# Antibody variants against a Clostridium VbhA domain protein

The target is an antitoxin VbhA domain-containing protein from Clostridium.

Target sequence: MKDKSLIKNSTREERQKRVNGAIAIQMTEGPAPPKEAMDLYQKYIDGAMEIDEILKILIEKYTVK

Starting antibody Fv, numbered sequentially along each chain: VH: EVQLVQSGAEVKKPGSSVKVSCKASGYTDTFYAISWVRQAPGQGLEWMGEIISSFDYAYYAQKFQGRVTITADESTSTAYMELSSLRSEDTAVYYCAREEEYPPDRHYWGQGTLVTVSS VL: NFMLTQPHSVSESPGKTVTISCTRSSGNIGDMFVQWYQQRPGSAPTTVIYRNDKRASGVPDRFSGSIDSSSNSASLTISGLKTEDEADYYCQSYGSPRRRAVFGGGTKLTVL

The two are predicted to dock like this:
Amino acid sequence: MKDKSLIKNSTREERQKRVNGAIAIQMTEGPAPPKEAMDLYQKYIDGAMEIDEILKILIEKYTVK
Amino acid sequence: EVQLVQSGAEVKKPGSSVKVSCKASGYTDTFYAISWVRQAPGQGLEWMGEIISSFDYAYYAQKFQGRVTITADESTSTAYMELSSLRSEDTAVYYCAREEEYPPDRHYWGQGTLVTVSS
Amino acid sequence: NFMLTQPHSVSESPGKTVTISCTRSSGNIGDMFVQWYQQRPGSAPTTVIYRNDKRASGVPDRFSGSIDSSSNSASLTISGLKTEDEADYYCQSYGSPRRRAVFGGGTKLTVL
Repeated sequence: MKDKSLIKNSTREERQKRVNGAIAIQMTEGPAPPKEAMDLYQKYIDGAMEIDEILKILIEKYTVK
Repeated sequence: EVQLVQSGAEVKKPGSSVKVSCKASGYTDTFYAISWVRQAPGQGLEWMGEIISSFDYAYYAQKFQGRVTITADESTSTAYMELSSLRSEDTAVYYCAREEEYPPDRHYWGQGTLVTVSS
Repeated sequence: NFMLTQPHSVSESPGKTVTISCTRSSGNIGDMFVQWYQQRPGSAPTTVIYRNDKRASGVPDRFSGSIDSSSNSASLTISGLKTEDEADYYCQSYGSPRRRAVFGGGTKLTVL
């Protein structure tokens, strides 16, 4: 995890740009993220949850067992 | 325009590790993804994993989970793939590929790095 | 957890049109984007088609991609075939869980 992406080292605007970039890359494979994923990304934008924790949740939730 | 230049060929013994670099020449101010794909002699393409620059976060194919580490150094515009516990079946050409957030038609591939694992 | 099946080889004469198929074994071909890559002998792959039917930068308009839901397949069509088109071609798509790329087995195109 890059230090620049940490909430303490970023502004809301910077976090919004990072989320927008990640969504743009994700859309190269197909559909936009579902609402649950967007809600989690919003917590990062708002400074409530670090992105590493969010990605871990999303990977676990959408991994076929 | 971006060009991807990979590190040179490697000859490795079984059980060792290899770290292949992929340097982007040319500058962009966009987010991107770097994928690593390998090709054993006479075989097809096999996806190993990728890193997305927006979060500096790597995803791995299940086959390689635990043996591969993909990283990026933004200050040098270089991505790395490290494969540990090498076996003879890891002999392959390793490619990096880069996709830009914008514009979406920019797709780049490195020249490939031959890694030979032999006793 | 799906496969992309391509014919092992195809051949056609210069100036003609060839179509390379890519059939998805499970799930719907149209749910995730399909990419096509060209790999000439001894060279790295290059991207020719992304997002089903978009040409990558610098790719001639004689290359086109399409999706056929009825056969659950994608196709790469090369018209006005040239000897320089002789290469291996790979399709690629994604699994329903994110970030899992899957390649087809590849098709050797011979231009006679």

All structures and binding changes described here are computational predictions, not experimental observations.

## Trial 1: Heavy E101S

Heavy E101S, in CDR-H3, is predicted to strengthen binding. Heavy Glu101 rests against target Ala24; serine keeps that contact and adds target Ile25. Heavy Phe55 also picks up target Ser5 and Tyr44. A small, neutral side chain probably suits the nonpolar patch at Ala24 and Ile25 better than a carboxylate does. This variant becomes the running best.

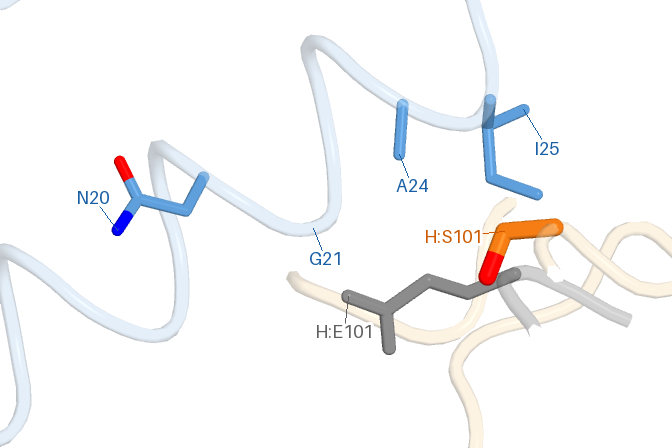
Heavy E101S beside target Ala24 and Ile25, with the old side chain gray, the new one orange and target residues blue. In every panel, a dashed line is a polar contact in that particular model; the text follows the consensus of the predictions, so the two can differ.

## Trial 2: Heavy I52W

The calculation strongly disfavors heavy I52W, in CDR-H2. Heavy Ile52 lies against target Ile25, whereas the tryptophan variant cannot be placed reliably on the target. The larger ring may be hard to accommodate among its present neighbors, though no contacts are available to confirm this. The running best stands.

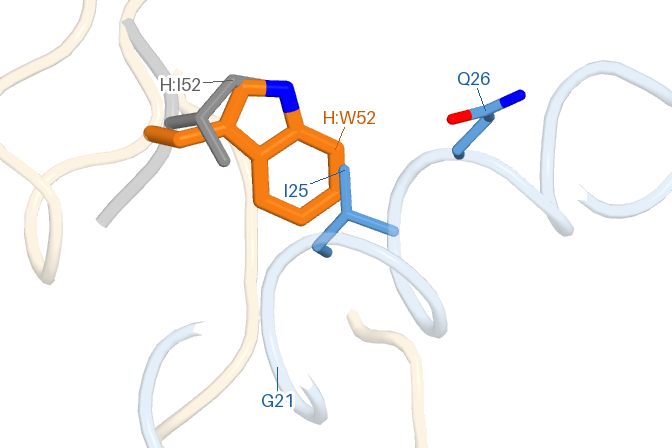
Heavy I52W overlaid on the earlier design's pose, near target Gly21, Ile25 and Gln26.

## Trial 3: Heavy I52W and light D53S

Pairing heavy I52W with light D53S, in CDR-L2, is predicted to weaken binding greatly. Heavy Ile52, a partner of target Ile25, is again replaced, and again no dependable complex emerges. Light Asp53 has no lasting contact with the target, which may be why changing it offers no rescue. The pair is dropped.

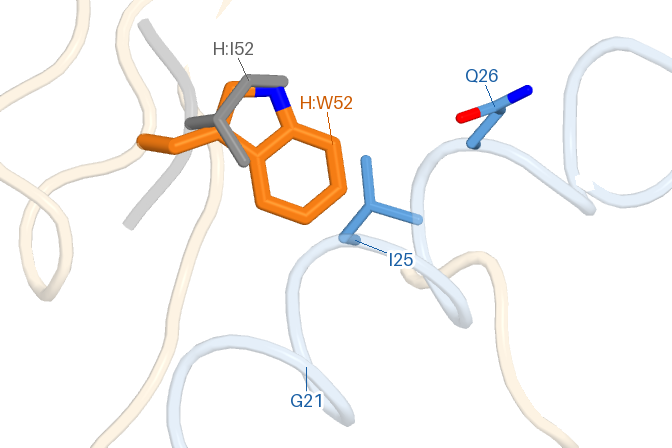
Heavy I52W superimposed on the earlier design's pose, with target Gly21, Ile25 and Gln26.

## Trial 4: Heavy Y32L and light P97A

Heavy Y32L in CDR-H1 and light P97A in CDR-L3 are together predicted to be very harmful. Heavy Tyr32 only grazes target Ile25, while light Pro97 sits against target Ile59. With both replaced, the binding geometry is uncertain. Losing proline could loosen its loop, but this trial cannot separate the swaps, and neither is kept.

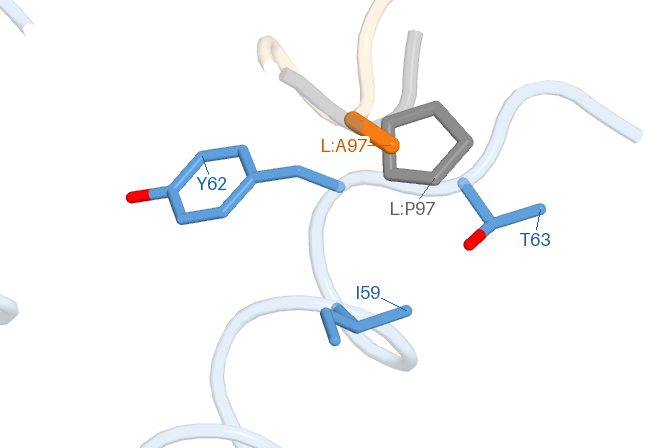
Light P97A with target Ile59, Tyr62 and Thr63.

## Trial 5: Light F33T and R98L

Light F33T in CDR-L1 with light R98L in CDR-L3 is heavily disfavored by the calculation. Light Phe33 covers target Thr28, Glu29 and Gly30 and shares a backbone hydrogen bond with Glu29. Light Arg98 touches target Gln26 and forms a salt bridge with Glu29. Removing the ring, the charge or both could explain why the variant finds no convincing placement. It is set aside.

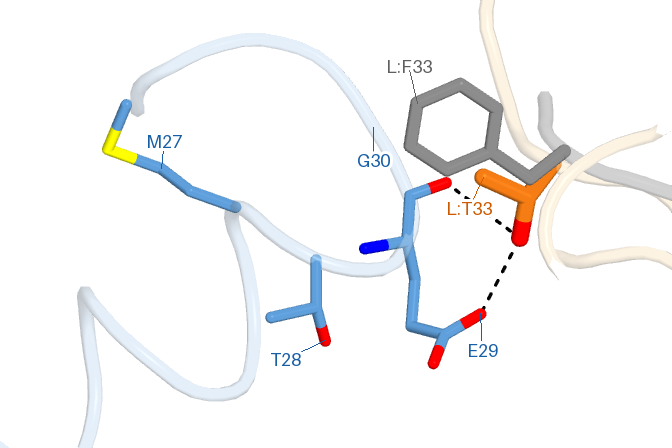
Light F33T alongside target Met27 through Gly30.

## Trial 6: Heavy S53G and D56E

The CDR-H2 swaps heavy S53G and D56E are predicted to weaken binding. Both original residues engage target Lys2, heavy Ser53 by a backbone hydrogen bond and heavy Asp56 by packing. The glycine makes no stable contact, and the longer glutamate forms a salt bridge with target Arg18 instead.

Heavy Phe31 gains target Asn20 and heavy Ala33 gains Ile25, but heavy Ser54 loses its packing against target Ala22, and heavy Phe55 loses Ser5 and Val19. The gains apparently fail to pay for a less well seated loop, and the running best is unchanged.

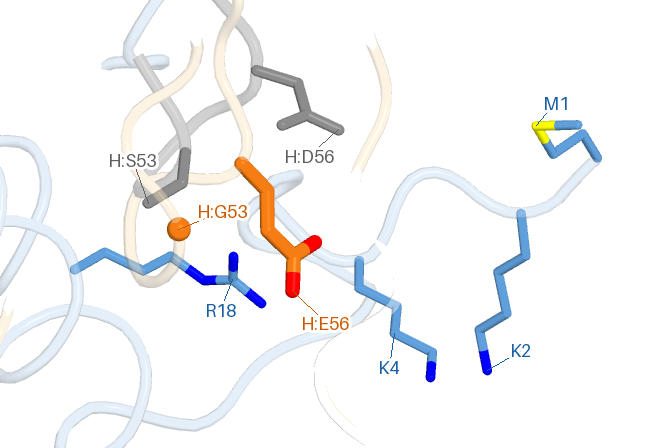
Heavy D56E and S53G near target Met1, Lys2, Lys4 and Arg18.

## Trial 7: Heavy S53R and light R98M

Binding is predicted to weaken sharply with heavy S53R and light R98M. The swaps replace one residue hydrogen-bonded to target Lys2 and another salt-bridged to target Glu29, and the resulting complex is poorly defined. An arginine near Lys2 might be repelled, and methionine cannot pair with a charge, but the share of each is unknown. Both are discarded.

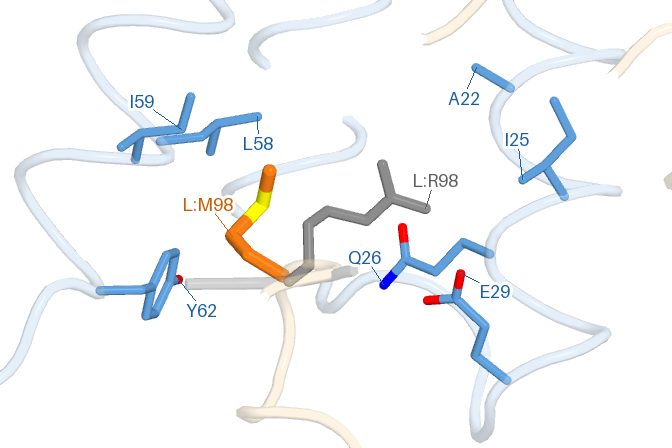
Light R98M among target Ile25, Gln26, Glu29, Ile59 and Tyr62.

## Trial 8: Heavy I52W and E99L

Heavy I52W combined with heavy E99L, in CDR-H3, is predicted to strengthen binding greatly. Where isoleucine met only target Ile25, heavy Trp52 spans Ala22, Ile25, Gln26 and Ile59. Heavy Leu99 gives up glutamate's hydrogen bond to target Thr28 but still rests against it. Light Met32 gains target Gly30, while light Arg98 loses Gln26 and its Glu29 salt bridge, and light Arg99 loses its backbone hydrogen bond to Glu29.

Only heavy E99L distinguishes this variant from trial 2, so the tryptophan's fate depends on heavy position 99. Perhaps removing a charge lets a broader nonpolar surface settle onto the target. Leucine is not tested alone, and both swaps enter the running best.

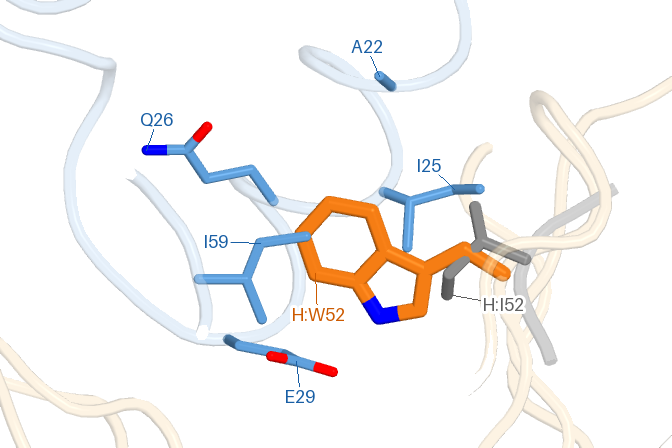
Heavy I52W with target Ala22, Ile25, Gln26, Glu29 and Ile59.

## Trial 9: Light F33E

Light F33E is predicted to be highly harmful. The ring lying across target Thr28, Glu29 and Gly30 gives way to a carboxylate, and no trustworthy bound arrangement remains. Repulsion from Glu29 may contribute, while lost aromatic packing would fit both this result and the threonine variant in trial 5. Light Phe33 stays.

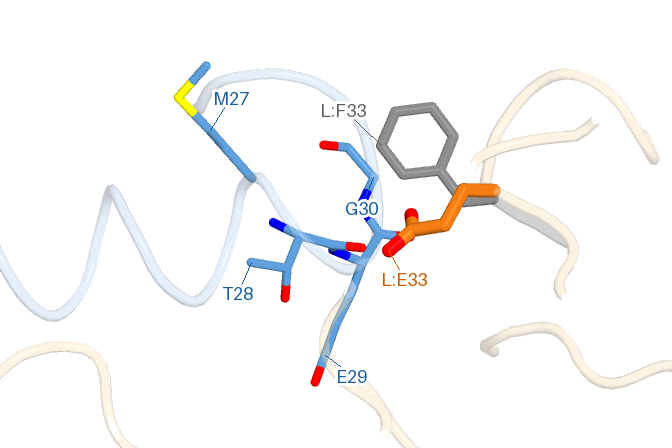
Light F33E laid over the earlier design's pose, beside target Met27 through Gly30.

## Trial 10: Heavy Y32L

On its own, heavy Y32L is strongly disfavored by the calculation. Tyrosine's glancing contact with target Ile25 does not explain why the leucine variant cannot be positioned with confidence. The ring may instead support the antibody's own loops. This swap could have been enough to spoil trial 4, and it is rejected here too.

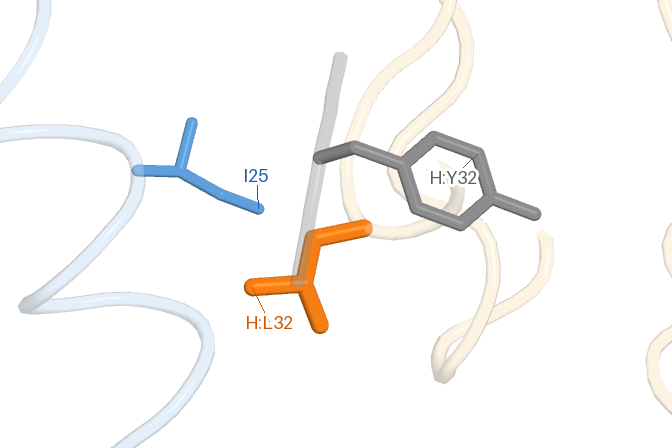
Heavy Y32L next to target Ile25.

## Trial 11: Heavy F31Y and Y32R

The adjacent CDR-H1 swaps heavy F31Y and Y32R are predicted to weaken binding severely. In the running best, heavy Phe31 lies on target Gly21 and Ile25, and heavy Tyr32 brushes Ile25. The variant has no clear binding mode and is not retained. Given trial 10, losing Tyr32 is a plausible cause, leaving the effect of the added hydroxyl at heavy position 31 unresolved.

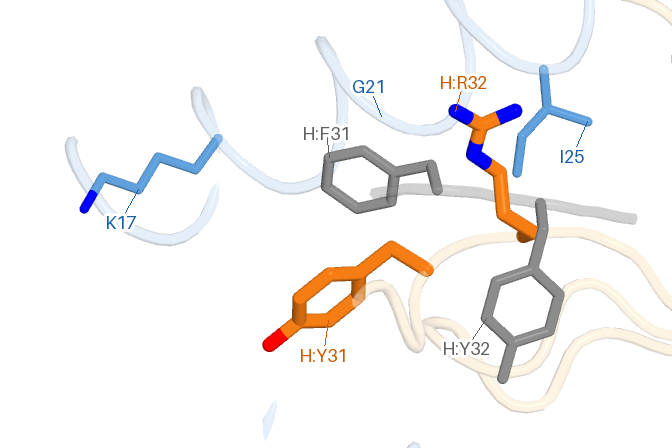
Heavy F31Y and Y32R overlaid on the earlier design's pose, with target Lys17, Gly21 and Ile25.

## Trial 12: Heavy S53N and light D31I

The calculation favors heavy S53N together with light D31I, in CDR-L1. Heavy Ser53 by now only skims target Ile25, whereas asparagine makes a backbone hydrogen bond to target Lys2. Light Ile31 turns aspartate's marginal contact with target Pro31 into closer packing, as might be expected of a hydrocarbon beside proline's ring. Heavy Phe55 also gains target Met1, and heavy Ser101 regains Ile25. Either swap or both may be responsible, and the pair joins the running best.

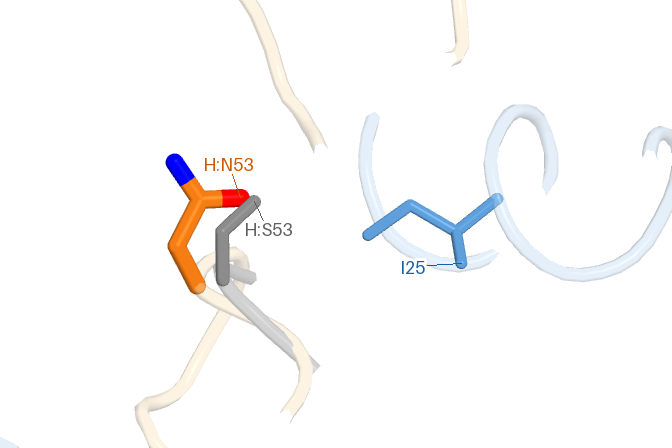
Heavy S53N near target Ile25.

## Trial 13: Heavy F55D and light Y94R

Heavy F55D in CDR-H2 plus light Y94R in CDR-L3 is predicted to be very harmful. Heavy Phe55 nestles among target Met1, Ser5, Arg18, Val19, Ala22, Tyr44, Ile51 and Leu55, with a backbone hydrogen bond to Lys2. Light Tyr94 leans on target Glu29. The variant yields no credible complex and is dropped. Burying aspartate in a largely hydrophobic pocket is probably costly, although the light-chain swap may also matter.

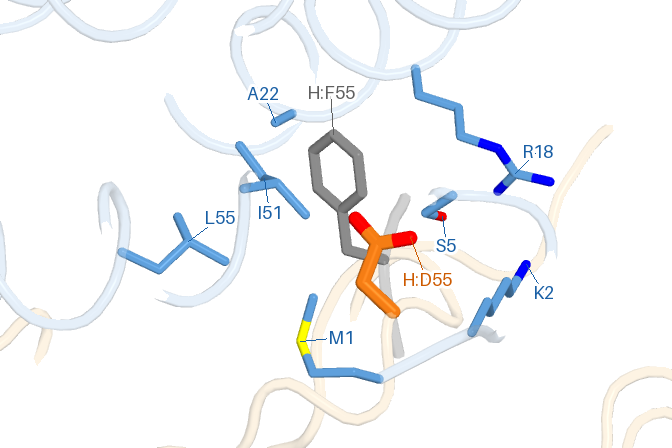
Heavy F55D superimposed on the earlier design's pose, among target Met1, Arg18, Ala22, Ile51 and Leu55.

## Trial 14: Heavy S54T and Y57F

Heavy S54T and Y57F, both in CDR-H2, are predicted to weaken binding greatly. Heavy Thr54 keeps serine's contacts with target Arg18 and Ala22 and adds Gly21. Heavy Phe57 holds target Leu55 and Ile59 but loses Met1. Heavy Phe55 loses Met1 too, and both it and heavy Asn53 lose their hydrogen bonds to target Lys2. Together, these conservative swaps seem to release the target's N-terminus, and neither is carried forward.

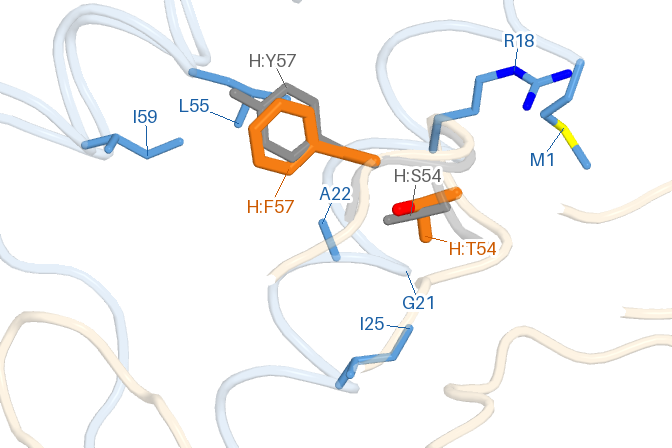
Heavy S54T and Y57F with target Met1, Arg18, Gly21, Ala22, Leu55 and Ile59.

## Trial 15: Heavy D56S

Heavy D56S is disfavored by the calculation. Aspartate sits against target Lys2, while serine merely brushes Met1. Heavy Asn53 and Phe55 again lose their hydrogen bonds to Lys2, and Phe55 loses Met1. Since the glutamate variant in trial 6 also falls behind, aspartate's length and charge may both help hold this segment. The running best keeps heavy Asp56.

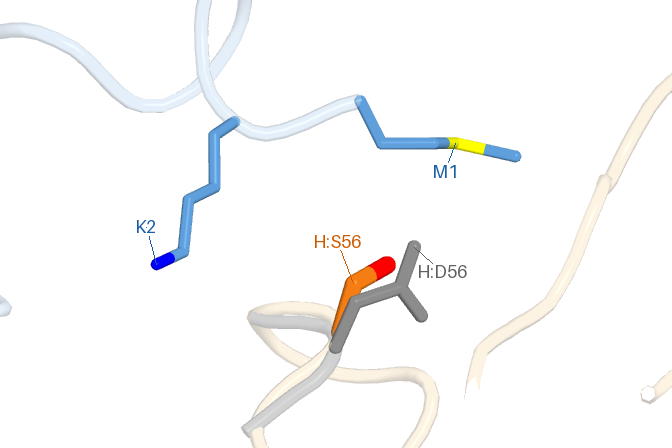
Heavy D56S beside target Met1 and Lys2.

## Trial 16: Heavy A33S and light M32L

Heavy A33S in CDR-H1 with light M32L in CDR-L1 is predicted to be highly harmful. Heavy residue 33 only grazes target Ile25 in either form. Light Met32 fits against target Glu29 and Gly30, whereas the branched leucine scarcely reaches them or Pro31. The hydrogen bonds from heavy Asn53 and Phe55 to target Lys2 disappear, as does Phe55's contact with Ser5. Both chains appear to loosen their hold, though neither swap can be singled out. The pair is not adopted.

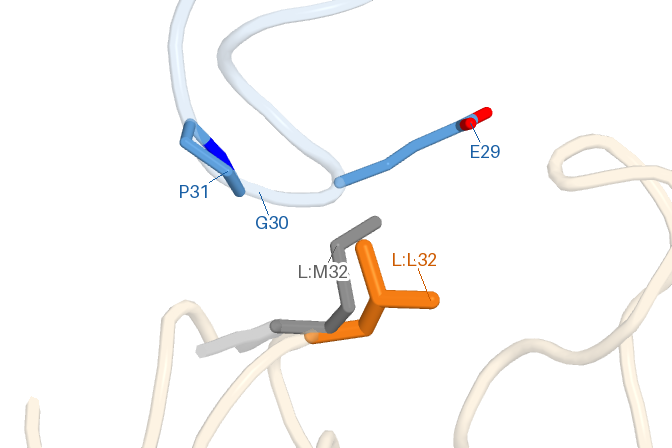
Light M32L near target Glu29, Gly30 and Pro31.

## The resulting design

The overall best comes from trial 12 and carries heavy I52W, S53N, E99L and E101S with light D31I. Its interface is modelled with confidence, and it is predicted to bind much more strongly than the start.

Final sequence: VH: EVQLVQSGAEVKKPGSSVKVSCKASGYTDTFYAISWVRQAPGQGLEWMGEIWNSFDYAYYAQKFQGRVTITADESTSTAYMELSSLRSEDTAVYYCARLESYPPDRHYWGQGTLVTVSS VL: NFMLTQPHSVSESPGKTVTISCTRSSGNIGIMFVQWYQQRPGSAPTTVIYRNDKRASGVPDRFSGSIDSSSNSASLTISGLKTEDEADYYCQSYGSPRRRAVFGGGTKLTVL

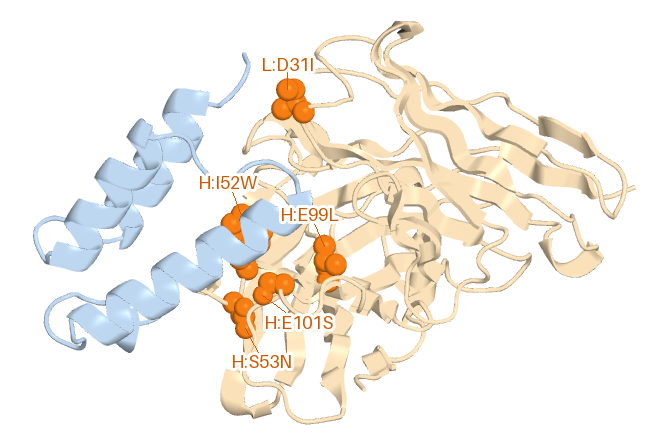
The whole final complex, with the target pale blue, the binder pale orange and side chains that differ from the start as orange spheres.

## What this target wants from a binder

The predictions favor an aromatic core in CDR-H2. Heavy Phe55 fills the pocket around target Val19, Tyr44, Ile51 and Leu55, heavy Tyr57 and Tyr59 meet target Ile59, and heavy Trp52 covers target Ala22, Ile25 and Gln26. That tryptophan is favored only alongside nonpolar heavy Leu99 at target Thr28. Beside target Ala24 and Ile25, small, neutral heavy Ser101 is preferred to glutamate.

At the target's N-terminus, the favored arrangement has heavy Asn53 and Phe55 hydrogen-bonded to Lys2, with acidic heavy Asp56 and framework Glu74 alongside. Along target Thr28 to Pro31, it has hydrophobic light Ile31, Met32 and Phe33. The salt bridge from light Arg98 to target Glu29 appears dispensable in this setting.

The calculation argues against acidic replacements for the packing rings, against replacing heavy Tyr32 despite its minimal contact, and against even modest swaps that loosen the hold on target Met1 and Lys2. Preferences drawn from paired swaps remain less certain than those tested singly.